The starting design is a 125-residue nanobody (VHH) set against GrlR, a negative regulator of type III secretion, from an unclassified Candidatus Kentron. At the outset it has no reliably defined position on the target. All structures and outcomes here come from computational predictions assessed at the interface, and none is measured.

Target sequence: MSNILNGLWTVAFETTMDRYGRGVVVIDNDRVLGGDAGYYYSGTCHITENKLDIDLMIIRYSPNDISVFGNLDHFQLKINGQFDEREFTAIGNIPDIPEISDMGIIIRGTKKEDLA

Starting binder: DVQLVESGGGSVQAGGSLRLSCAASGKTDSIWSMGWFRQAPGKEREGVAAGFTNNGLTYYADSVKGRFTVSLDNAENTVYLQMNSLKPEDTALYYCAAAVDLSPKLLIPSAYDYWGQGTQVTVSS

Structure prediction before any mutation:
Amino acid sequence: MSNILNGLWTVAFETTMDRYGRGVVVIDNDRVLGGDAGYYYSGTCHITENKLDIDLMIIRYSPNDISVFGNLDHFQLKINGQFDEREFTAIGNIPDIPEISDMGIIIRGTKKEDLA
Amino acid sequence: DVQLVESGGGSVQAGGSLRLSCAASGKTDSIWSMGWFRQAPGKEREGVAAGFTNNGLTYYADSVKGRFTVSLDNAENTVYLQMNSLKPEDTALYYCAAAVDLSPKLLIPSAYDYWGQGTQVTVSS
């Protein structure tokens, strides 16, 4: 029922190409909603012990912005990681686009607010 | 502290196959990724294949893609490298490596914290 990760989070993304991005998400039980300057995120969150699994659809809403992952209109981002108190560290994967499957994606999150 | 022990190296003729194993012991629950590297005489150590222990995603150097397969057995804390269609240029000392810090650069040696002693693979023409 209650998700210990519920809250407002800042997230940072790192890739093998030394590209960095930042965003904001809200985790509300099994839902994850958020965005950055060019893309919004919508998806689900699942917890097993200290592990988290997040499935996001990442969708461009700003016509000329480019993701840290490339010039994509939309894509799925699968996130698998661990959390401890108010932080998480995770690995990202973009299964829709196998030609970039050798791109390592690291995601770090920090909780800034509990849900009211 | 993580200790890595490789096995399975040897000599084989071109076109043959070998399977390398690497058993990890110690604080293995801290490992984020494991991989295989190789170093031929006079060359720099290069990444061959690696994967994340958390989600099982694997990555390969272009020179081995389609011929080599890395797999991880988390229950046994073991990583394997199945090497098929071996070529003389695959001759090298093969190292197992493990990282306890998460990095997107899985085929880069500096991303890895623990290393095995290496196992020799020799491919004759």

Numbering runs sequentially along each chain and follows no antibody scheme. Each design edits the parent sequence, meaning the best binder up to that point.

If F52L is engineered into CDR2, the target is predicted to find the binder a looser partner. The edit replaces an aromatic ring with a smaller branched side chain. Neither form docks convincingly, so contacts cannot explain the decline, and F52 stays.

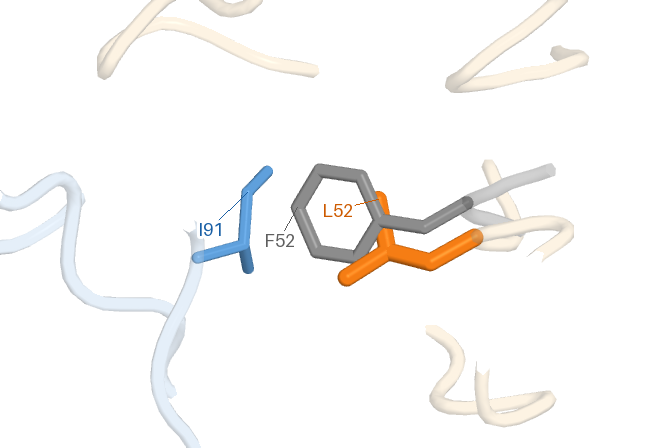
F52L near target I91, with the old side chain gray, the new one orange and target residues blue, as in all close-ups. The close-ups each come from a single predicted structure, whose polar contacts are dashed; the text goes by what most predictions agree on, which may be fewer bonds.

Carrying Y59H, also in CDR2, the binder is expected to attach with about equal firmness. Its placement remains uncertain with either ring, and the parent sequence is kept.

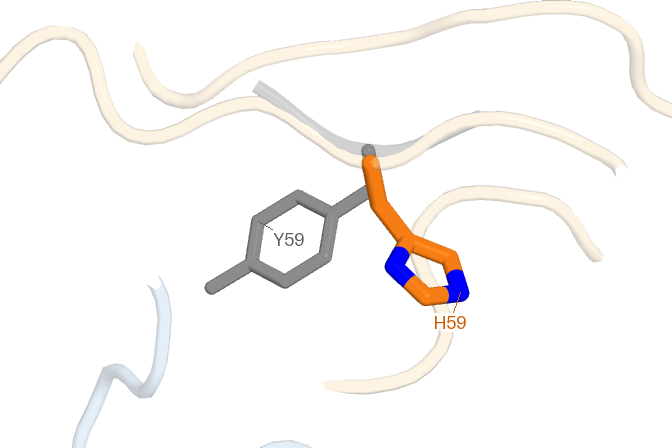
Y59H, with the old binder laid onto the new pose and no target residue close enough to draw.

Against the target, the form with L102Y and P104N in CDR3 is predicted to perform worse than the parent sequence. Both edits add polar groups, but without a dependable pose neither can be singled out. Both are dropped.

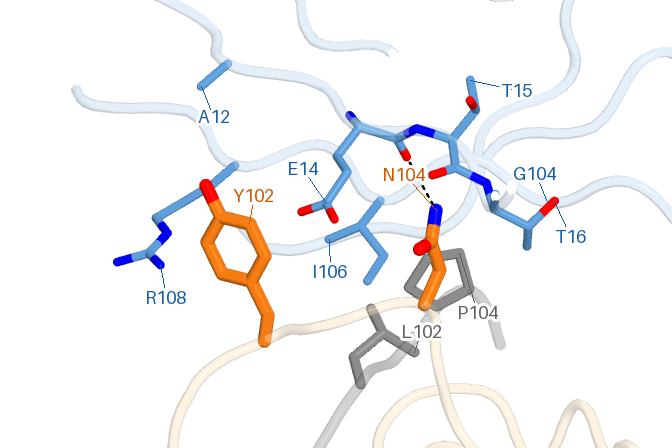
L102Y and P104N with target residues including E14, T15, T16, I106 and R108.

Put simply, P104L makes the modelled binder stick more tightly. A defined pose emerges, with the new leucine lying against target T15, T16, G104 and I106. Leucine reaches farther than proline and frees the backbone, which probably lets CDR3 cover this patch of threonine methyl groups and isoleucine. P104L enters the parent sequence.

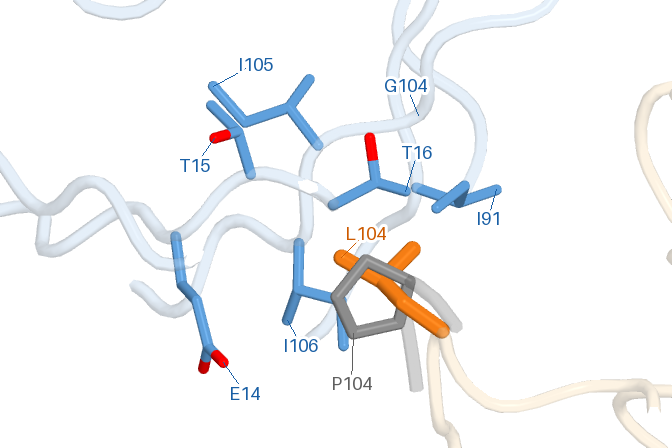
P104L with target residues including T15, T16, G104 and I106.

Under N54A in CDR2, the predicted interface becomes much stronger. The asparagine hydrogen-bonds to the backbone of target N80, whereas alanine only grazes target N80 and I91. Meanwhile, binder L104 gains contact with target E14. The lost bond may not have repaid the cost of stripping water from the amide, and removing that group may let the binder settle better. N54A is carried forward.

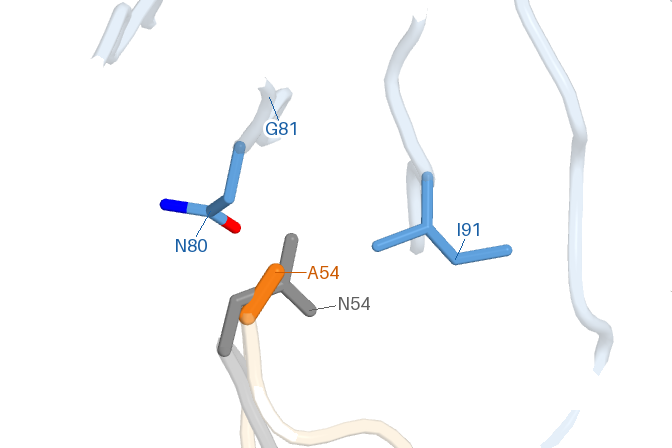
N54A beside target N80, G81 and I91.

Computed for L57V in CDR2 together with S103Y in CDR3: weaker binding. Binder L57 rests on target N93, while the shorter valine only brushes target N93 and D102. The tyrosine, like the serine it replaces, hardly meets target I106. Binder L104 picks up target I105, but the looser packing at position 57 may outweigh this. The edits are not tested separately, and neither is kept.

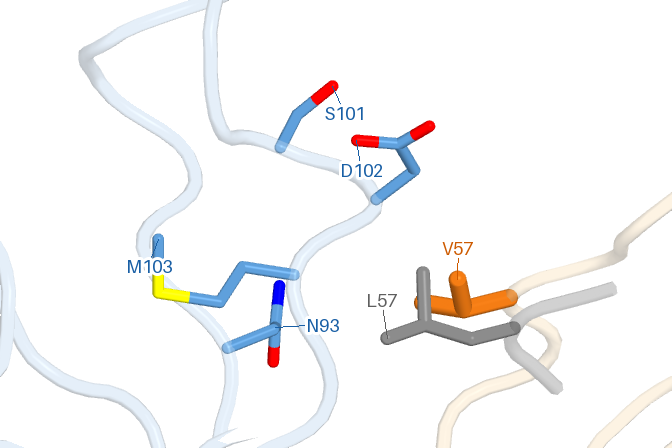
L57V near target N93, S101, D102 and M103.

If D29F in CDR1 and L104K are engineered in together, the target is predicted to find the binder a looser partner. Position 29 stays at the fringe of target Q82. The lysine forms salt bridges with target E14 and D18 and still lies along E14 and T16, but gives up the leucine's packing on target T15, G104 and I106. Exposed charge pairs plausibly compensate poorly for lost nonpolar contact, although D29F may contribute. The pair is discarded.

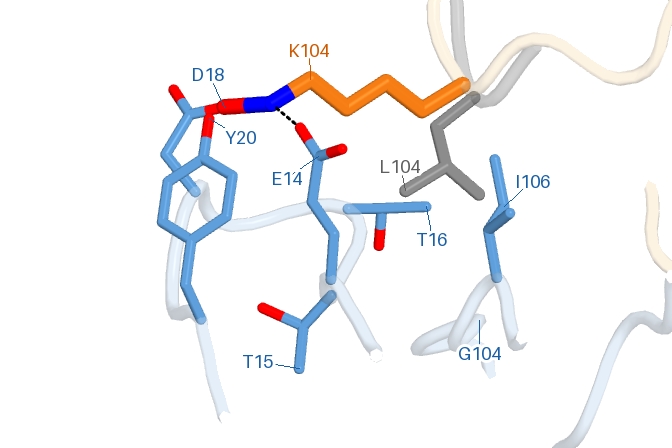
L104K with target residues including E14, T16, D18 and I106.

Carrying Y59G and L102Q, the binder is expected to attach far less firmly. Glycine loses the tyrosine's hydrogen bonds to the backbone of target D102 and G104. The glutamine keeps contact with target T89 and gains a hydrogen bond to it, plus a backbone hydrogen bond with target R108, but abandons the leucine's packing on target A90 and I106. Binder W32 also shifts from target Q82 to I91. The new bonds apparently cannot offset these losses, and neither edit is retained.

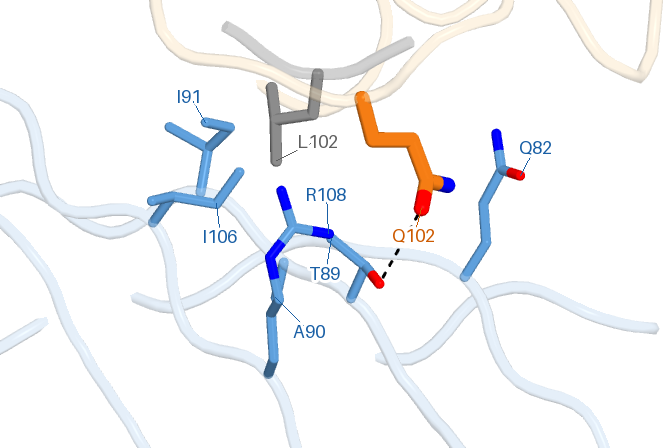
L102Q with target residues including T89, A90, I106 and R108.

Against the target, the A54Q form is predicted to perform worse than the parent sequence. Glutamine presses on target N80 more fully than alanine does, so added contact alone is no guarantee of improvement. As with the original asparagine, a polar amide may be costly here. A54 stays.

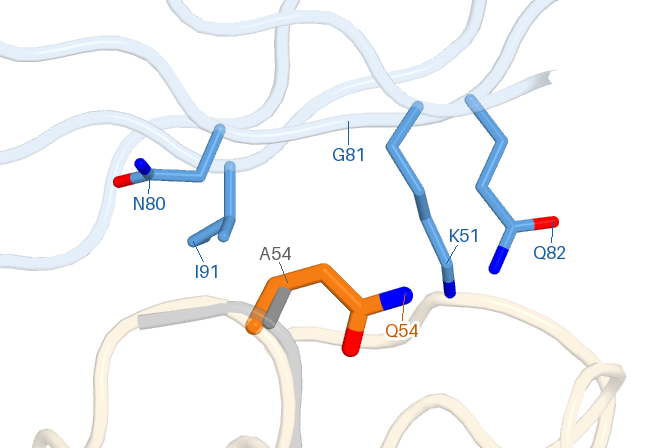
A54Q with target residues including K51, N80 and Q82.

Put simply, F52L with L102I makes the modelled binder stick far less tightly. In the parent sequence, F52 sits on target I91 and L102 on target T89, A90 and I106. With both edits, the pose itself becomes uncertain. Losing the ring and moving a branch point closer to the backbone could each spoil the fit. F52L was already unfavorable in the starting binder, but its share here is unknown. Both edits are set aside.

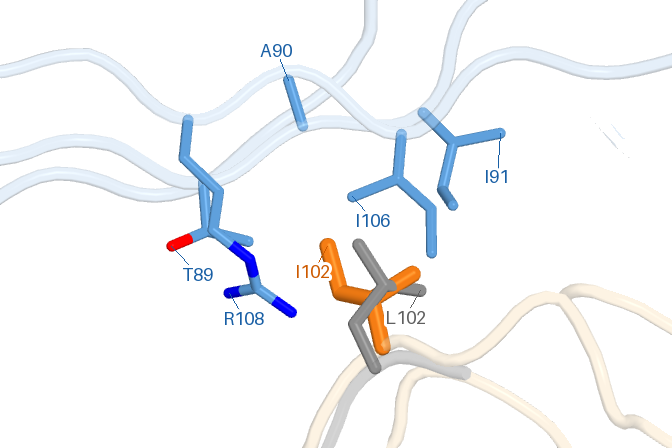
L102I with target T89, A90, I91, I106 and R108.

Under Y59H and S103L, the predicted interface becomes weaker. Histidine loses the tyrosine's hydrogen bonds to the target backbone and only skims target D102, while position 103 remains marginal to target I106. Binder L102 gains target I91 and binder L104 gains target I105, without rescuing the design. The earlier neutral result for Y59H came before there was a defined pose, so either edit could be responsible. The parent sequence stands.

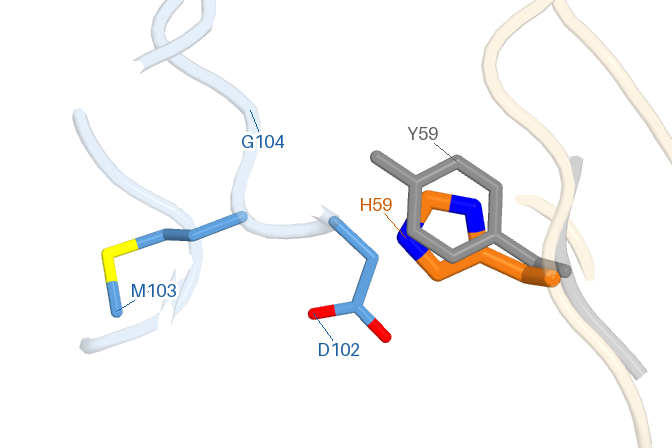
Y59H near target D102, M103 and G104.

Computed for D29E and W32G, both in CDR1: much weaker binding. Glutamate, like aspartate, scarcely reaches target Q82. Glycine removes the broad indole ring that covers target Q82 and T89, leaving no stable contact there. That loss is the likelier cause, even though binder L102 gains target I91. Neither edit is adopted.

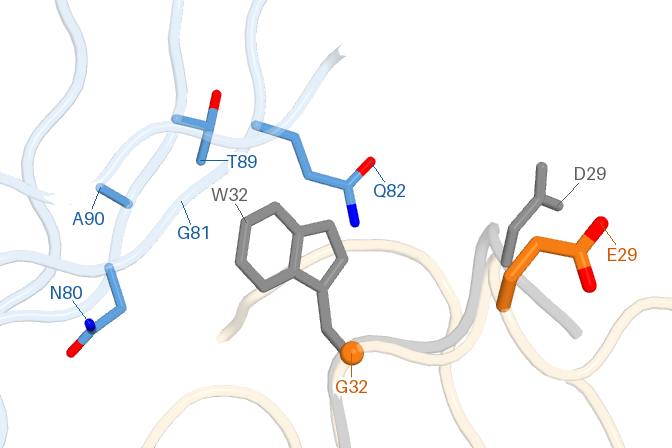
W32G and D29E with target residues including Q82 and T89.

If D29S is engineered into the binder, the target is predicted to find it an essentially unchanged partner. Serine makes the same glancing approach to target Q82, suggesting that the negative charge contributes little. D29 is kept.

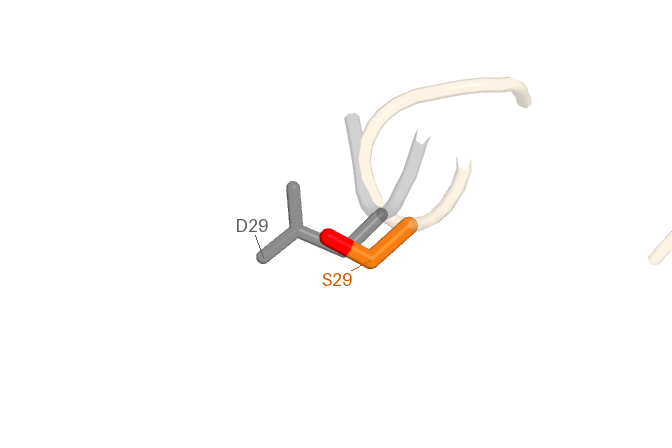
D29S, with no target residue close enough to draw.

Carrying L104V, the binder is expected to attach less firmly. Valine retains target E14, T15, T16 and I106 but no longer reaches target G104, and a new salt bridge from binder K105 to target D18 does not make up the difference. This patch seems to need leucine's length as well as its nonpolar character, so L104 remains.

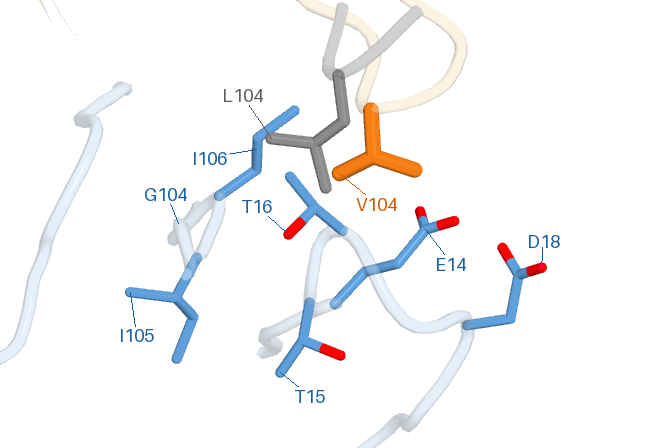
L104V with target residues including E14, D18, G104 and I106.

Against the target, the form with F52W and Y59Q is predicted to perform better than the parent sequence. Tryptophan keeps the phenylalanine's contact with target I91 and extends to target G104, where the absence of a side chain leaves room for a ring. Glutamine gives up the tyrosine's backbone hydrogen bonds and only grazes target D102, so those bonds are dispensable in this combination. Binder L102 adds target I91, and binder L104 adds target I105. The larger ring is a plausible source of the gain, but neither edit is isolated. Both join the parent sequence.

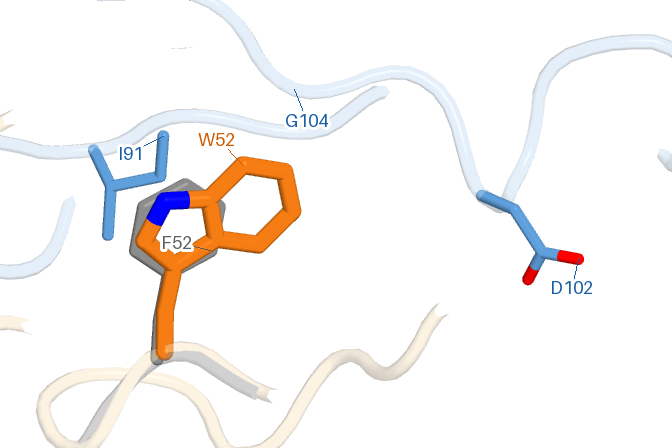
F52W with target I91, D102 and G104.

Put simply, A54M leaves the modelled binder sticking about as tightly as before. Alanine now rests on target N80, and methionine spreads farther, over target K51, G81 and Q82 as well, with no net benefit. Its tolerance suggests that polarity, more than size, counted against asparagine and glutamine. A54 is retained.

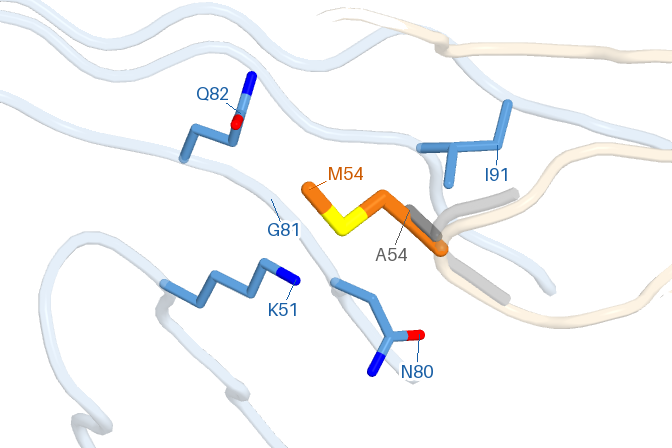
A54M with target residues including K51, N80, G81 and Q82.

Under N55V in CDR2, the predicted interface becomes much weaker. Valine meets target N80 and I91 just as asparagine does, but binder W52 loses target G104 and binder A54 loses target N80. Asparagine can adopt turn conformations that are difficult for β-branched valine, so the edit may distort the loop and displace its neighbors. N55 stays.

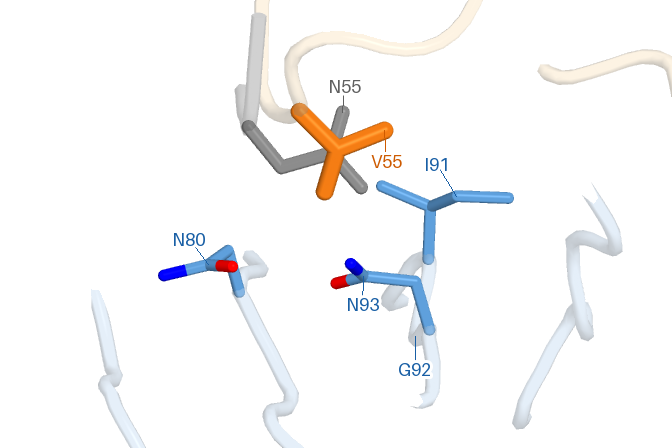
N55V with target N80, I91, G92 and N93.

Computed for D29E alone: essentially unaltered binding. Either acid remains peripheral to target Q82, and the edit is not taken up. Although the parent sequence has since changed, this result supports attributing the earlier D29E and W32G decline to the missing tryptophan.

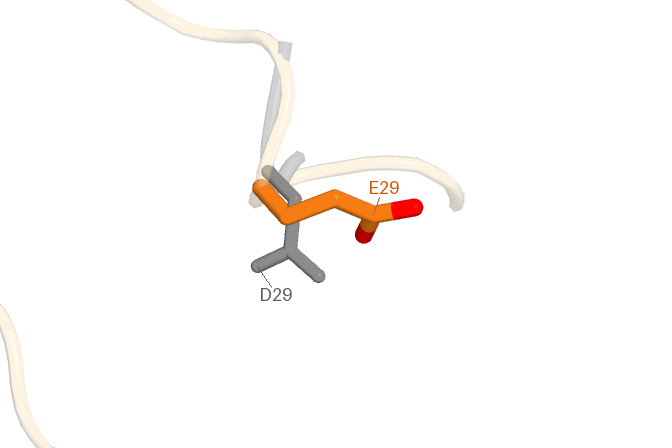
D29E, with no target residue close enough to draw.

The best design overall carries F52W, N54A, Y59Q and P104L. It has a well-defined modelled interface and is predicted to bind far better than the starting design.

Final binder: DVQLVESGGGSVQAGGSLRLSCAASGKTDSIWSMGWFRQAPGKEREGVAAGWTANGLTQYADSVKGRFTVSLDNAENTVYLQMNSLKPEDTALYYCAAAVDLSLKLLIPSAYDYWGQGTQVTVSS

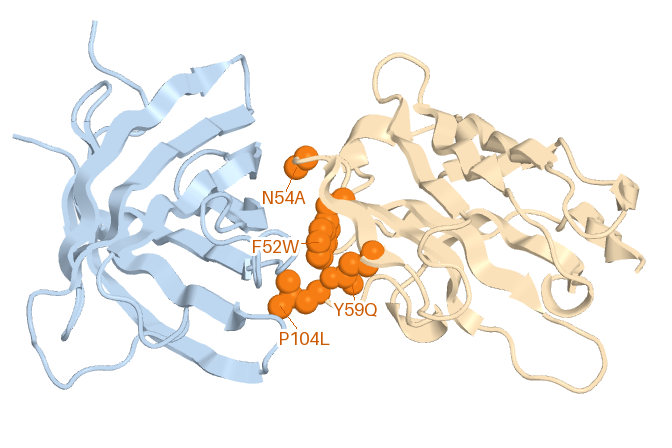
The whole final complex, with the target pale blue, the binder pale orange and side chains that differ from the start shown as orange spheres.

For this target, the predictions favor aromatic and aliphatic side chains spread over its exposed strands and adjoining loops. In CDR3, they favor a leucine at position 104, covering target E14 to T16 and G104 to I106, and a leucine at position 102, on target T89 to I91 and I106. Large rings suit binder position 32, over target Q82 and T89, and position 52, over target I91 and G104. In the rest of CDR2, the preference is for a nonpolar residue at 54 beside target N80, where alanine suffices, asparagine at 55, and leucine at 57 against target N93 and D102. The evidence for binder positions 57 and 102, and for tryptophan at 52 with glutamine at 59, rests on paired edits.

Binder position 29 accepts aspartate, glutamate or serine, while designs with a bulkier residue at 103 gain no contact there. The predictions argue against shrinking the rings or leucines that carry the interface, placing an amide at 54 or a valine at 55, and trading nonpolar packing for salt bridges or hydrogen bonds.